The target is a helix-turn-helix transcriptional regulator from an unclassified Methanosphaera.

Target sequence: MKRDDEIFENWGGPDCPIDATLELIGRKWVIAIIRDMFLGCKHFNEFKKNKRNLSNSVLSDTLKFMEEQGLIEKKVSDNNSRHNTEYYLTEKAKKLNVIIYDMLLYGLDVLNCDYDKIDDFQNRMKKGYGELLKIE

Starting nanobody, numbered sequentially along its chain: QVQLVESGGALVQPGGSLRLSCAASGFTSRILMMRWYRQAPGKEREWVAGMLALLGIKSYEDSVKGRFTISRDDARNTVYLQMNSLKPEDTAVYYCNVEAAREYWGQGTQVTVSS

Predicted complex (target, then binder):
Amino acid sequence: MKRDDEIFENWGGPDCPIDATLELIGRKWVIAIIRDMFLGCKHFNEFKKNKRNLSNSVLSDTLKFMEEQGLIEKKVSDNNSRHNTEYYLTEKAKKLNVIIYDMLLYGLDVLNCDYDKIDDFQNRMKKGYGELLKIE
Amino acid sequence: QVQLVESGGALVQPGGSLRLSCAASGFTSRILMMRWYRQAPGKEREWVAGMLALLGIKSYEDSVKGRFTISRDDARNTVYLQMNSLKPEDTAVYYCNVEAAREYWGQGTQVTVSS
């Protein structure tokens, strides 16, 4: 039996699947915005809350990047109303649900981002996010 | 059956205040988002305010920030929009919107700001 040790020859290089994923989701705010969209956010100002130092220009540039990368779709009214722009996850972006869920598990289990362990908080978070992220 | 019933729309003078209510009933799935929209005559419906159900995080369209406050009363299953310092440009039909398994709309309540 030959091991596939050669598959790691490009590990950490341009053809690395992990590095390719980081180029997509490693830009600041991308994963946080996708998380927010799973939670129901779709309007520009809905993404700004609870994101320290997120300026309008950075948010706009980030949404443009996400659209160019096929992560979100922009829905603009035909009647020139920019105030009604809505953002929706693409099928490509919806497949990031498992990554976001694992980030939750890491935050709960390793980083101790559990503020109320007495009330079964971790289990409630795992179940709630499992439903919202559509984890099977 | 899901029902959203808005109330509280009225004629008020500029600078006045008004509180809209939206009584929600019949939901069998998790509510994700509660929103208010408005539609002025001859214009598209526009987003005004939203509240994320999970964390209670509130957001507002720029023109209403500091004047409008979205809130809810879990005991009564009701969403509110407190509108202060009202202006003639706030004149519109206001709609309650709830996003859950799908998006649900109320029938709307008329707000008129005029002397």
């Amino acid at each position: 039996m030959k091991r596939d040790d050669e598959i790691f020859e490009n590990w950490g290089g341009p053809d690395c699947p992990i590095d390719a994923t980081l180029e997509l989701i490693g830009r600041k705010w991308v994963i946080a915005i996708i998380r927010d969209m799973f939670l129901g956010c779709k309007h520009f100002n809905e993404f700004k809350k609870n994101k320290r130092n997120l300026s309008n220009s950075v948010l706009s540039d980030t949404l443009k990047f996400m659209e160019e990368q096929g992560l979100i779709e922009k829905k603009v009214s035909d009647n020139n109303s920019r105030h009604n722009t809505e953002y929706y996850l693409t099928e490509k972006a919806k497949k990031l649900n498992v990554i976001i869920y694992d980030m939750l598990l890491y935050g709960l289990d390793v980083l101790n981002c559990d503020y109320d362990k007495i009330d079964d908080f971790q289990n409630r978070m795992k179940k709630g996010y499992g439903e919202l992220l559509k984890i099977e | 059956q899901v029902q959203l019933v808005e109330s509280g729309g009225a004629l008020v003078q500029p600078g006045g205040s008004l509180r809209l209510s939206c009584a929600a009933s019949g939901f069998t799935s998790r509510i994700l988002m509660m929103r208010w929209y408005r539609q002025a005559p001859g214009k598209e419906r526009e987003w005004v305010a939203g509240m994320l159900a999970l964390l209670g995080i509130k957001s507002y369209e720029d023109s209403v920030k500091g004047r409008f406050t979205i809130s809810r009363d879990d005991a009564r299953n009701t969403v509110y929009l407190q509108m202060n310092s009202l202006k003639p440009e706030d004149t519109a039909v206001y709609y309650c919107n709830v996003e859950a398994a799908r998006e649900y709309w109320g029938q709307g309540t008329q707000v008129t700001v005029s002397s």

All structures and outcomes here are computed rather than measured, with each effect judged from a predicted interface.

What does L32F do in the binder's CDR1, where Leu32 only grazes the target's Leu39 and Leu132? The predicted effect is strongly negative. The variant has no reliable pose on the target, perhaps because a rigid aromatic ring needs more room than this spot offers.

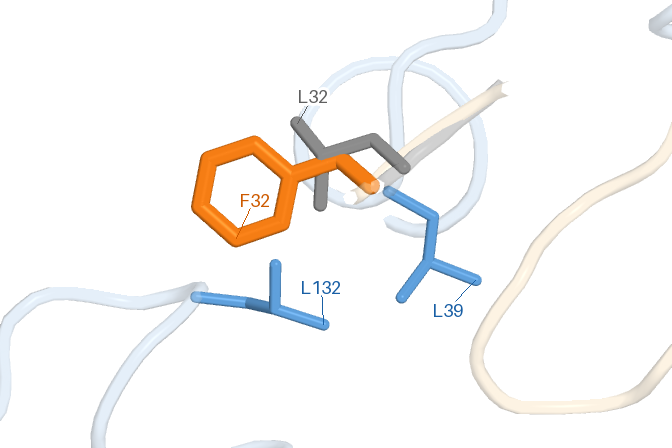
L32F beside target Leu39 and Leu132, with the old side chain gray, the new one orange and target residues blue. In every panel, a dashed line is a polar contact in that particular model; only those that persist from model to model count as bonds in the text.

The binder's Ile57, in CDR2, rests against target Lys49, so how does I57Y fare? It comes out behind the starting design in the prediction, and its placement is uncertain. Aromatic rings can pair well with lysine, but compact isoleucine may fit this surface better.

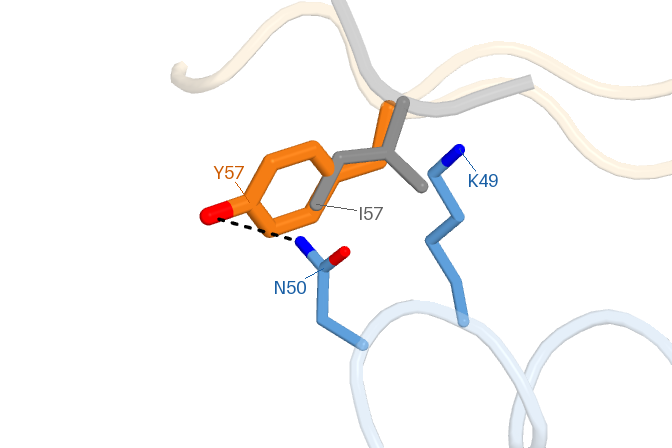
I57Y with target Lys49 and Asn50.

What follows from L52Y, at a CDR2 leucine that lies against target Leu39? The variant is expected to be a much weaker binder than the start. No dependable complex emerges, so it is only an inference that tyrosine is too bulky here.

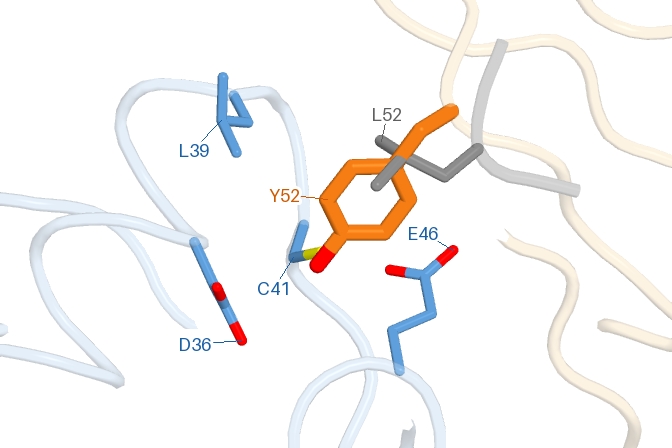
L52Y among target Asp36, Leu39, Cys41 and Glu46.

In CDR1, Arg35 forms a salt bridge with target Glu46, hydrogen-bonds to the backbone of Gly40, and lies along His43 and the similarly charged Lys42. How does R35S compare with the start? It falls far behind in the prediction, with no settled pose. Serine removes the possible repulsion from Lys42, but losing arginine's salt bridge and reach probably costs much more.

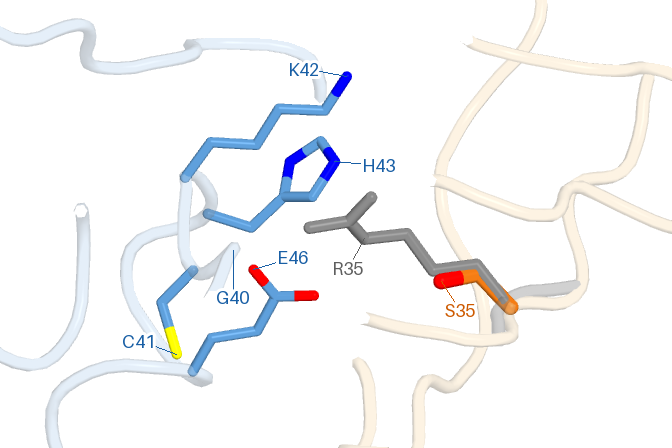
R35S laid onto the earlier design's pose, with target Gly40, Lys42, His43 and Glu46.

Gly50 in CDR2 makes only faint contact with target Glu46. What happens when G50R puts a positive charge there? The predicted effect is negative and large, and the binder cannot be placed with confidence. Although the charges are complementary, there may be no space for a long side chain where glycine had none.

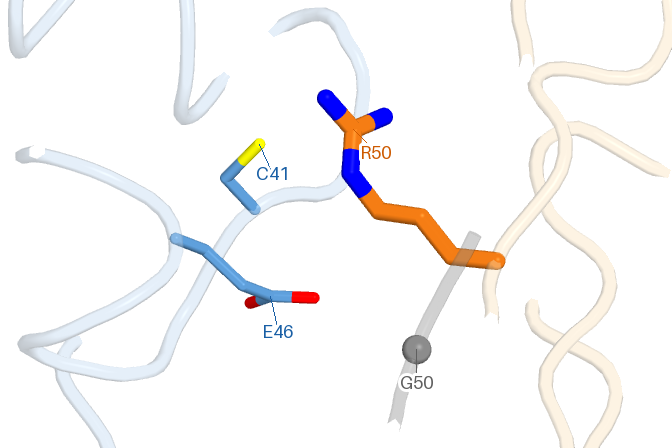
G50R near target Cys41 and Glu46.

What about R35H, which puts a ring in place of the arginine spanning target Gly40, Lys42, His43 and Glu46? A far weaker binder than the start is expected, and its pose is unresolved. Histidine is shorter and mostly uncharged at neutral pH, so it probably cannot reproduce the salt bridge.

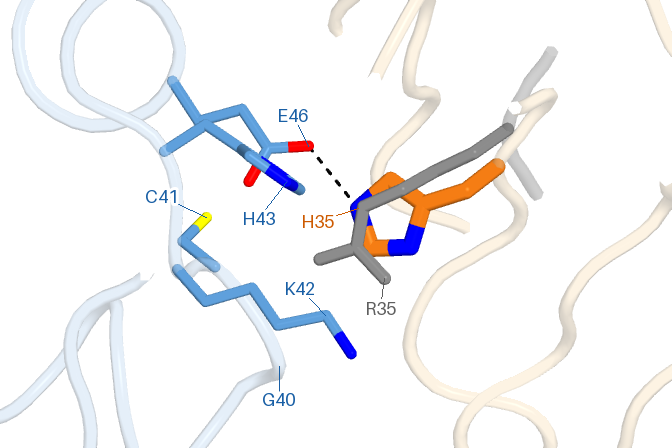
R35H with target Gly40, Lys42, His43 and Glu46.

Ser59 in CDR2 sits against target Glu46. Where does S59G leave the design? It ends up far behind the start in the prediction, without a trustworthy pose. Glycine removes the small polar side chain and loosens the backbone, and either change could be responsible.

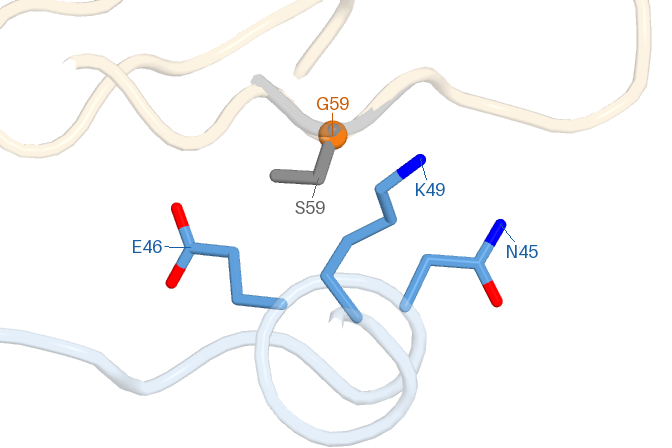
S59G laid onto the earlier design's pose, with target Asn45, Glu46 and Lys49.

How does L52Q turn out, bringing an amide to the CDR2 position that touches target Leu39? The predicted effect is positive, making this the best design so far, and the mutation is carried forward. Gln52 now lies against target Cys41, while binder Leu32 settles onto target Leu39 and Gly40, and binder Arg30 gains packing against target Glu131. A slim, flexible side chain may let the loops seat in a way that tyrosine does not.

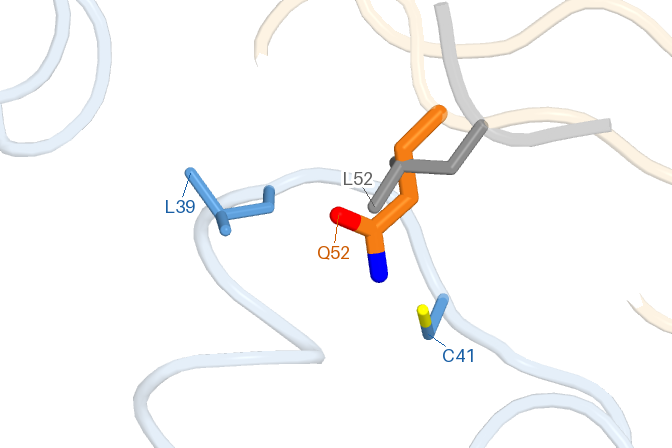
L52Q beside target Leu39 and Cys41.

Leu54 in CDR2 meets a target helix at Gly128, Tyr129 and Leu132. With Gln52 in place, what does L54F do? The variant is expected to be a stronger binder, so L52Q+L54F becomes the best design so far. Phe54 keeps those contacts and also reaches target Met125. Binder Leu55 shifts from Met125 to target Leu39, while the recently gained packing of binder Arg30 on Glu131 and binder Leu32 on Leu39 is lost. Glycine leaves a shallow hollow on a helix, and the broad ring probably covers the one at Gly128 well.

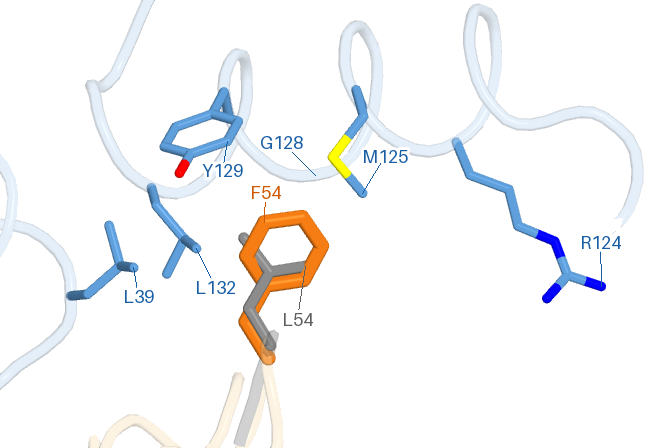
L54F with target Met125, Gly128, Tyr129 and Leu132.

What is the effect of F54I, which trades the ring on target Met125, Gly128, Tyr129 and Leu132 for a branched side chain? In the prediction it comes out far behind the best design so far. Ile54 retains only the contact with Leu132. Both residues are hydrophobic, which suggests that shape and reach make the difference.

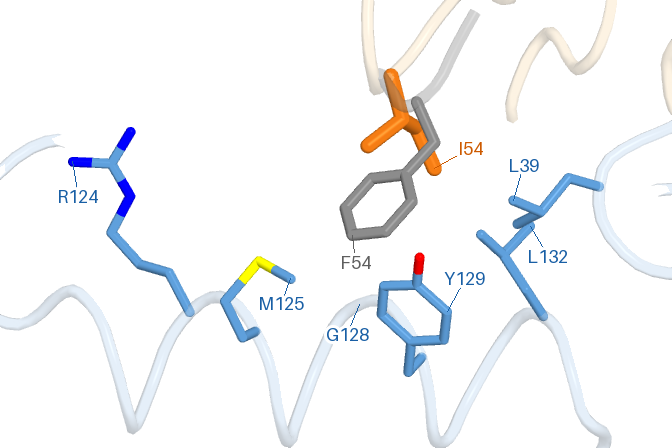
F54I with target Met125, Gly128, Tyr129 and Leu132.

Next along CDR2, Leu55 leans on target Leu39. How does L55N fare? Relative to L52Q+L54F, the predicted effect is negative. Asn55 hardly reaches Leu39, and binder Glu44 loses a hydrogen bond to the backbone of target Asn79. A short polar amide is probably a poor partner for a nonpolar leucine.

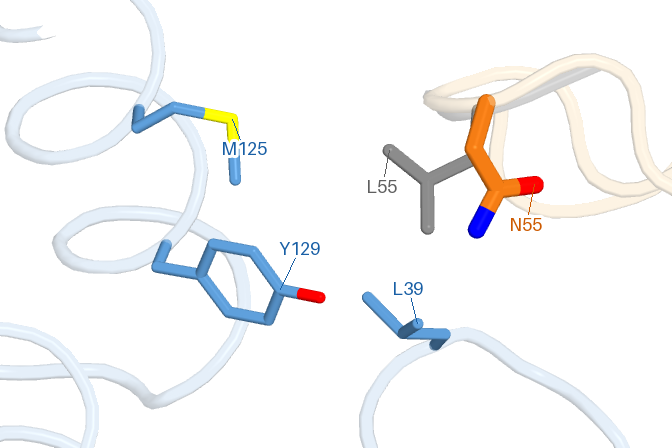
L55N near target Leu39, Met125 and Tyr129.

What does S59R bring, placing a positive charge where the binder's serine touches target Glu46? This variant is expected to bind much more weakly than the best design so far, and no convincing pose is found. Taken with S59G, the result suggests a close-fitting site that suits a small side chain.

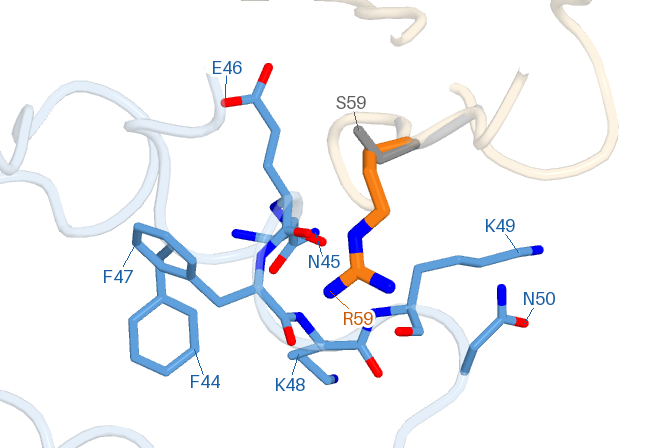
S59R laid onto the earlier design's pose, with target Phe44 through Asn50.

Glu99 in CDR3 only brushes target Gly40 and Lys42. What happens with E99V? The predicted effect is strongly negative. Val99 has no consistent contact with the target, binder Met33 gains one with target Cys41, and binder Glu44 loses its bond to the target's Asn79 backbone. These shifts do not readily explain so large a drop, though a negative charge may help balance binder Arg35 and target Lys42.

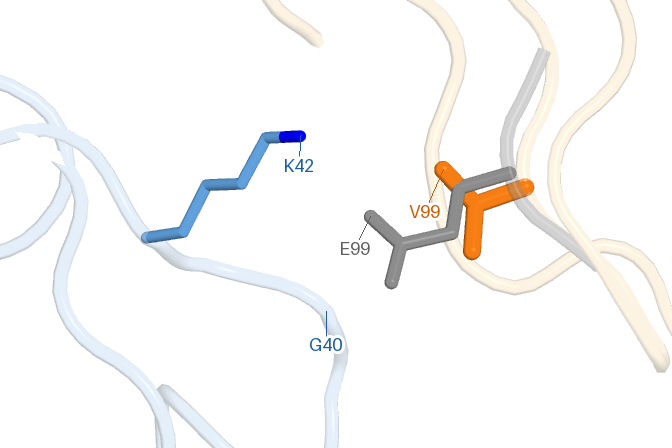
E99V beside target Gly40 and Lys42.

And what of E99D, which shortens that same glutamate near target Gly40 and Lys42? It comes out about level in the prediction, and the design keeps Glu99. Asp99 has just a glancing contact with Gly40. The contrast with valine suggests that charge matters more than length here.

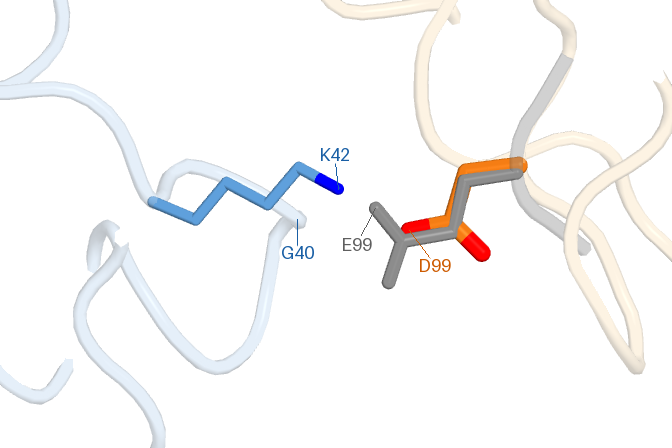
E99D beside target Gly40 and Lys42.

In the best design so far, Met33 of CDR1 rests on target Gly40. How does M33F compare? A weaker binder is expected. Phe33 touches target Cys41 and Glu46 as well as Gly40, so the contacts alone do not explain the loss. Flexible methionine may adapt to this spot more easily than a rigid ring.

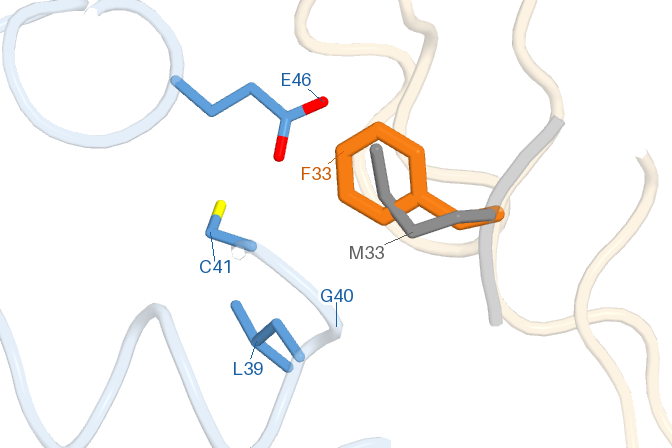
M33F among target Leu39, Gly40, Cys41 and Glu46.

What comes of R35T, at the binder arginine that bonds to target Gly40 and Glu46 and lies along Lys42 and His43? The prediction puts it far behind the best design so far, with no clear placement. Like serine and histidine, threonine presumably lacks the necessary combination of length and charge.

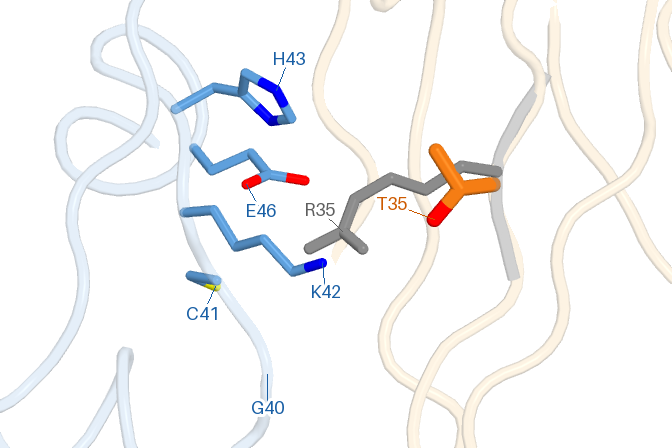
R35T with target Gly40, Lys42, His43 and Glu46.

Arg30 in CDR1 makes a salt bridge with target Glu131 and lies against Leu132. What does R30P change? The predicted effect is roughly neutral, and the mutation is not kept. Pro30 merely skims Glu131, and binder Glu44 loses its bond to the target's Asn79 backbone. The salt bridge may contribute little, as is common for charge pairs exposed to water.

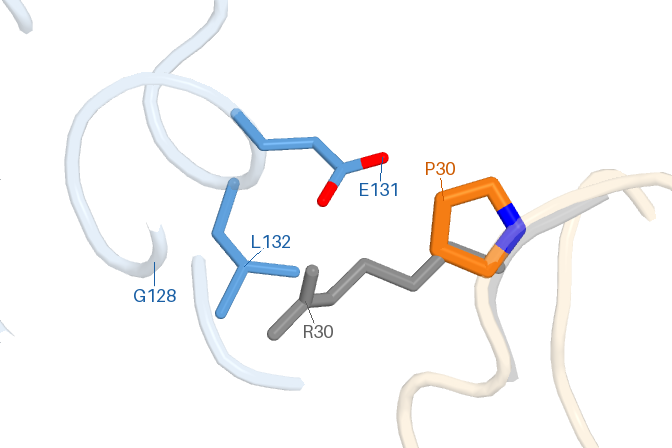
R30P near target Gly128, Glu131 and Leu132.

How does R30G fare, removing the side chain that meets target Glu131 and Leu132 altogether? It is expected to bind about as well as the best design so far, which stays unchanged. Gly30 makes no lasting target contact, and binder Glu44 loses a hydrogen bond to the backbone of target Asp78. As with proline, the inference is that Arg30's contacts are dispensable.

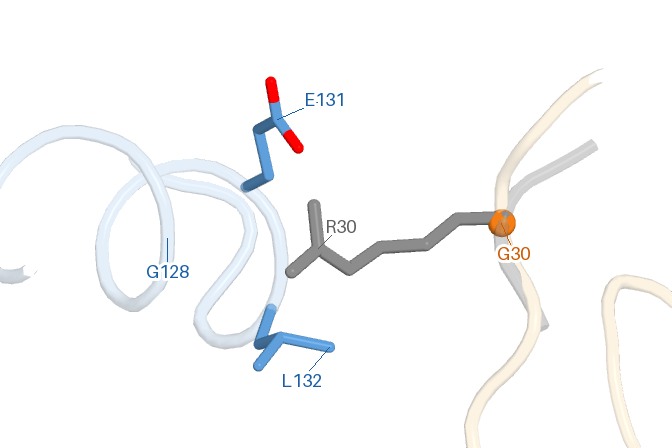
R30G near target Gly128, Glu131 and Leu132.

The best design overall is L52Q+L54F. It comes out far ahead of the start in the prediction, and its interface is modelled with moderate confidence.

Final sequence: QVQLVESGGALVQPGGSLRLSCAASGFTSRILMMRWYRQAPGKEREWVAGMQAFLGIKSYEDSVKGRFTISRDDARNTVYLQMNSLKPEDTAVYYCNVEAAREYWGQGTQVTVSS

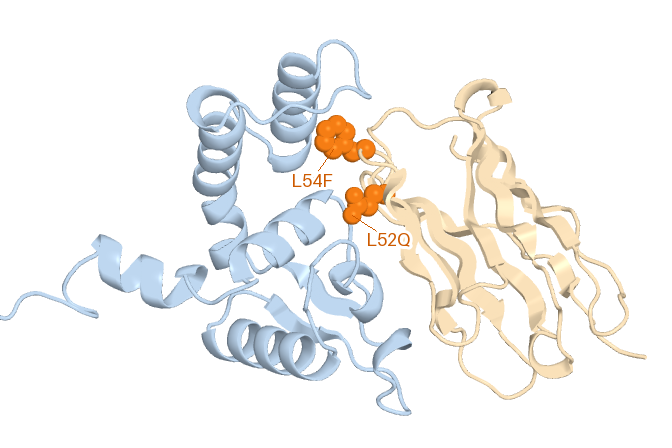
The whole final complex, with the target pale blue, the binder pale orange, and the mutated side chains Gln52 and Phe54 as orange spheres.

Against this target, the predictions favor a binder that engages both the stretch from Leu39 to Glu46 and the helix from Met125 to Leu132. The first calls for the long, positive Arg35, an acidic residue at binder position 99, the small Ser59, and glutamine over leucine or tyrosine at position 52. The helix is best served by the broad ring of Phe54, with the hydrophobic Leu55 beside it on target Leu39.

The binder's framework residues Tyr37, Trp47, Tyr60 and Asp62 also meet the target around His43 and Asn45, and Glu103 in CDR3 pairs with target Lys42, but no trial tests their importance. Binder position 30 tolerates proline or glycine despite the loss of its salt bridge.

The predictions argue against adding bulk at binder positions 32, 33, 50, 57 and 59, even where it offers extra contacts or a complementary charge. They also disfavor shortening Arg35, removing the charge at 99, and placing isoleucine at 54, asparagine at 55 or glycine at 59.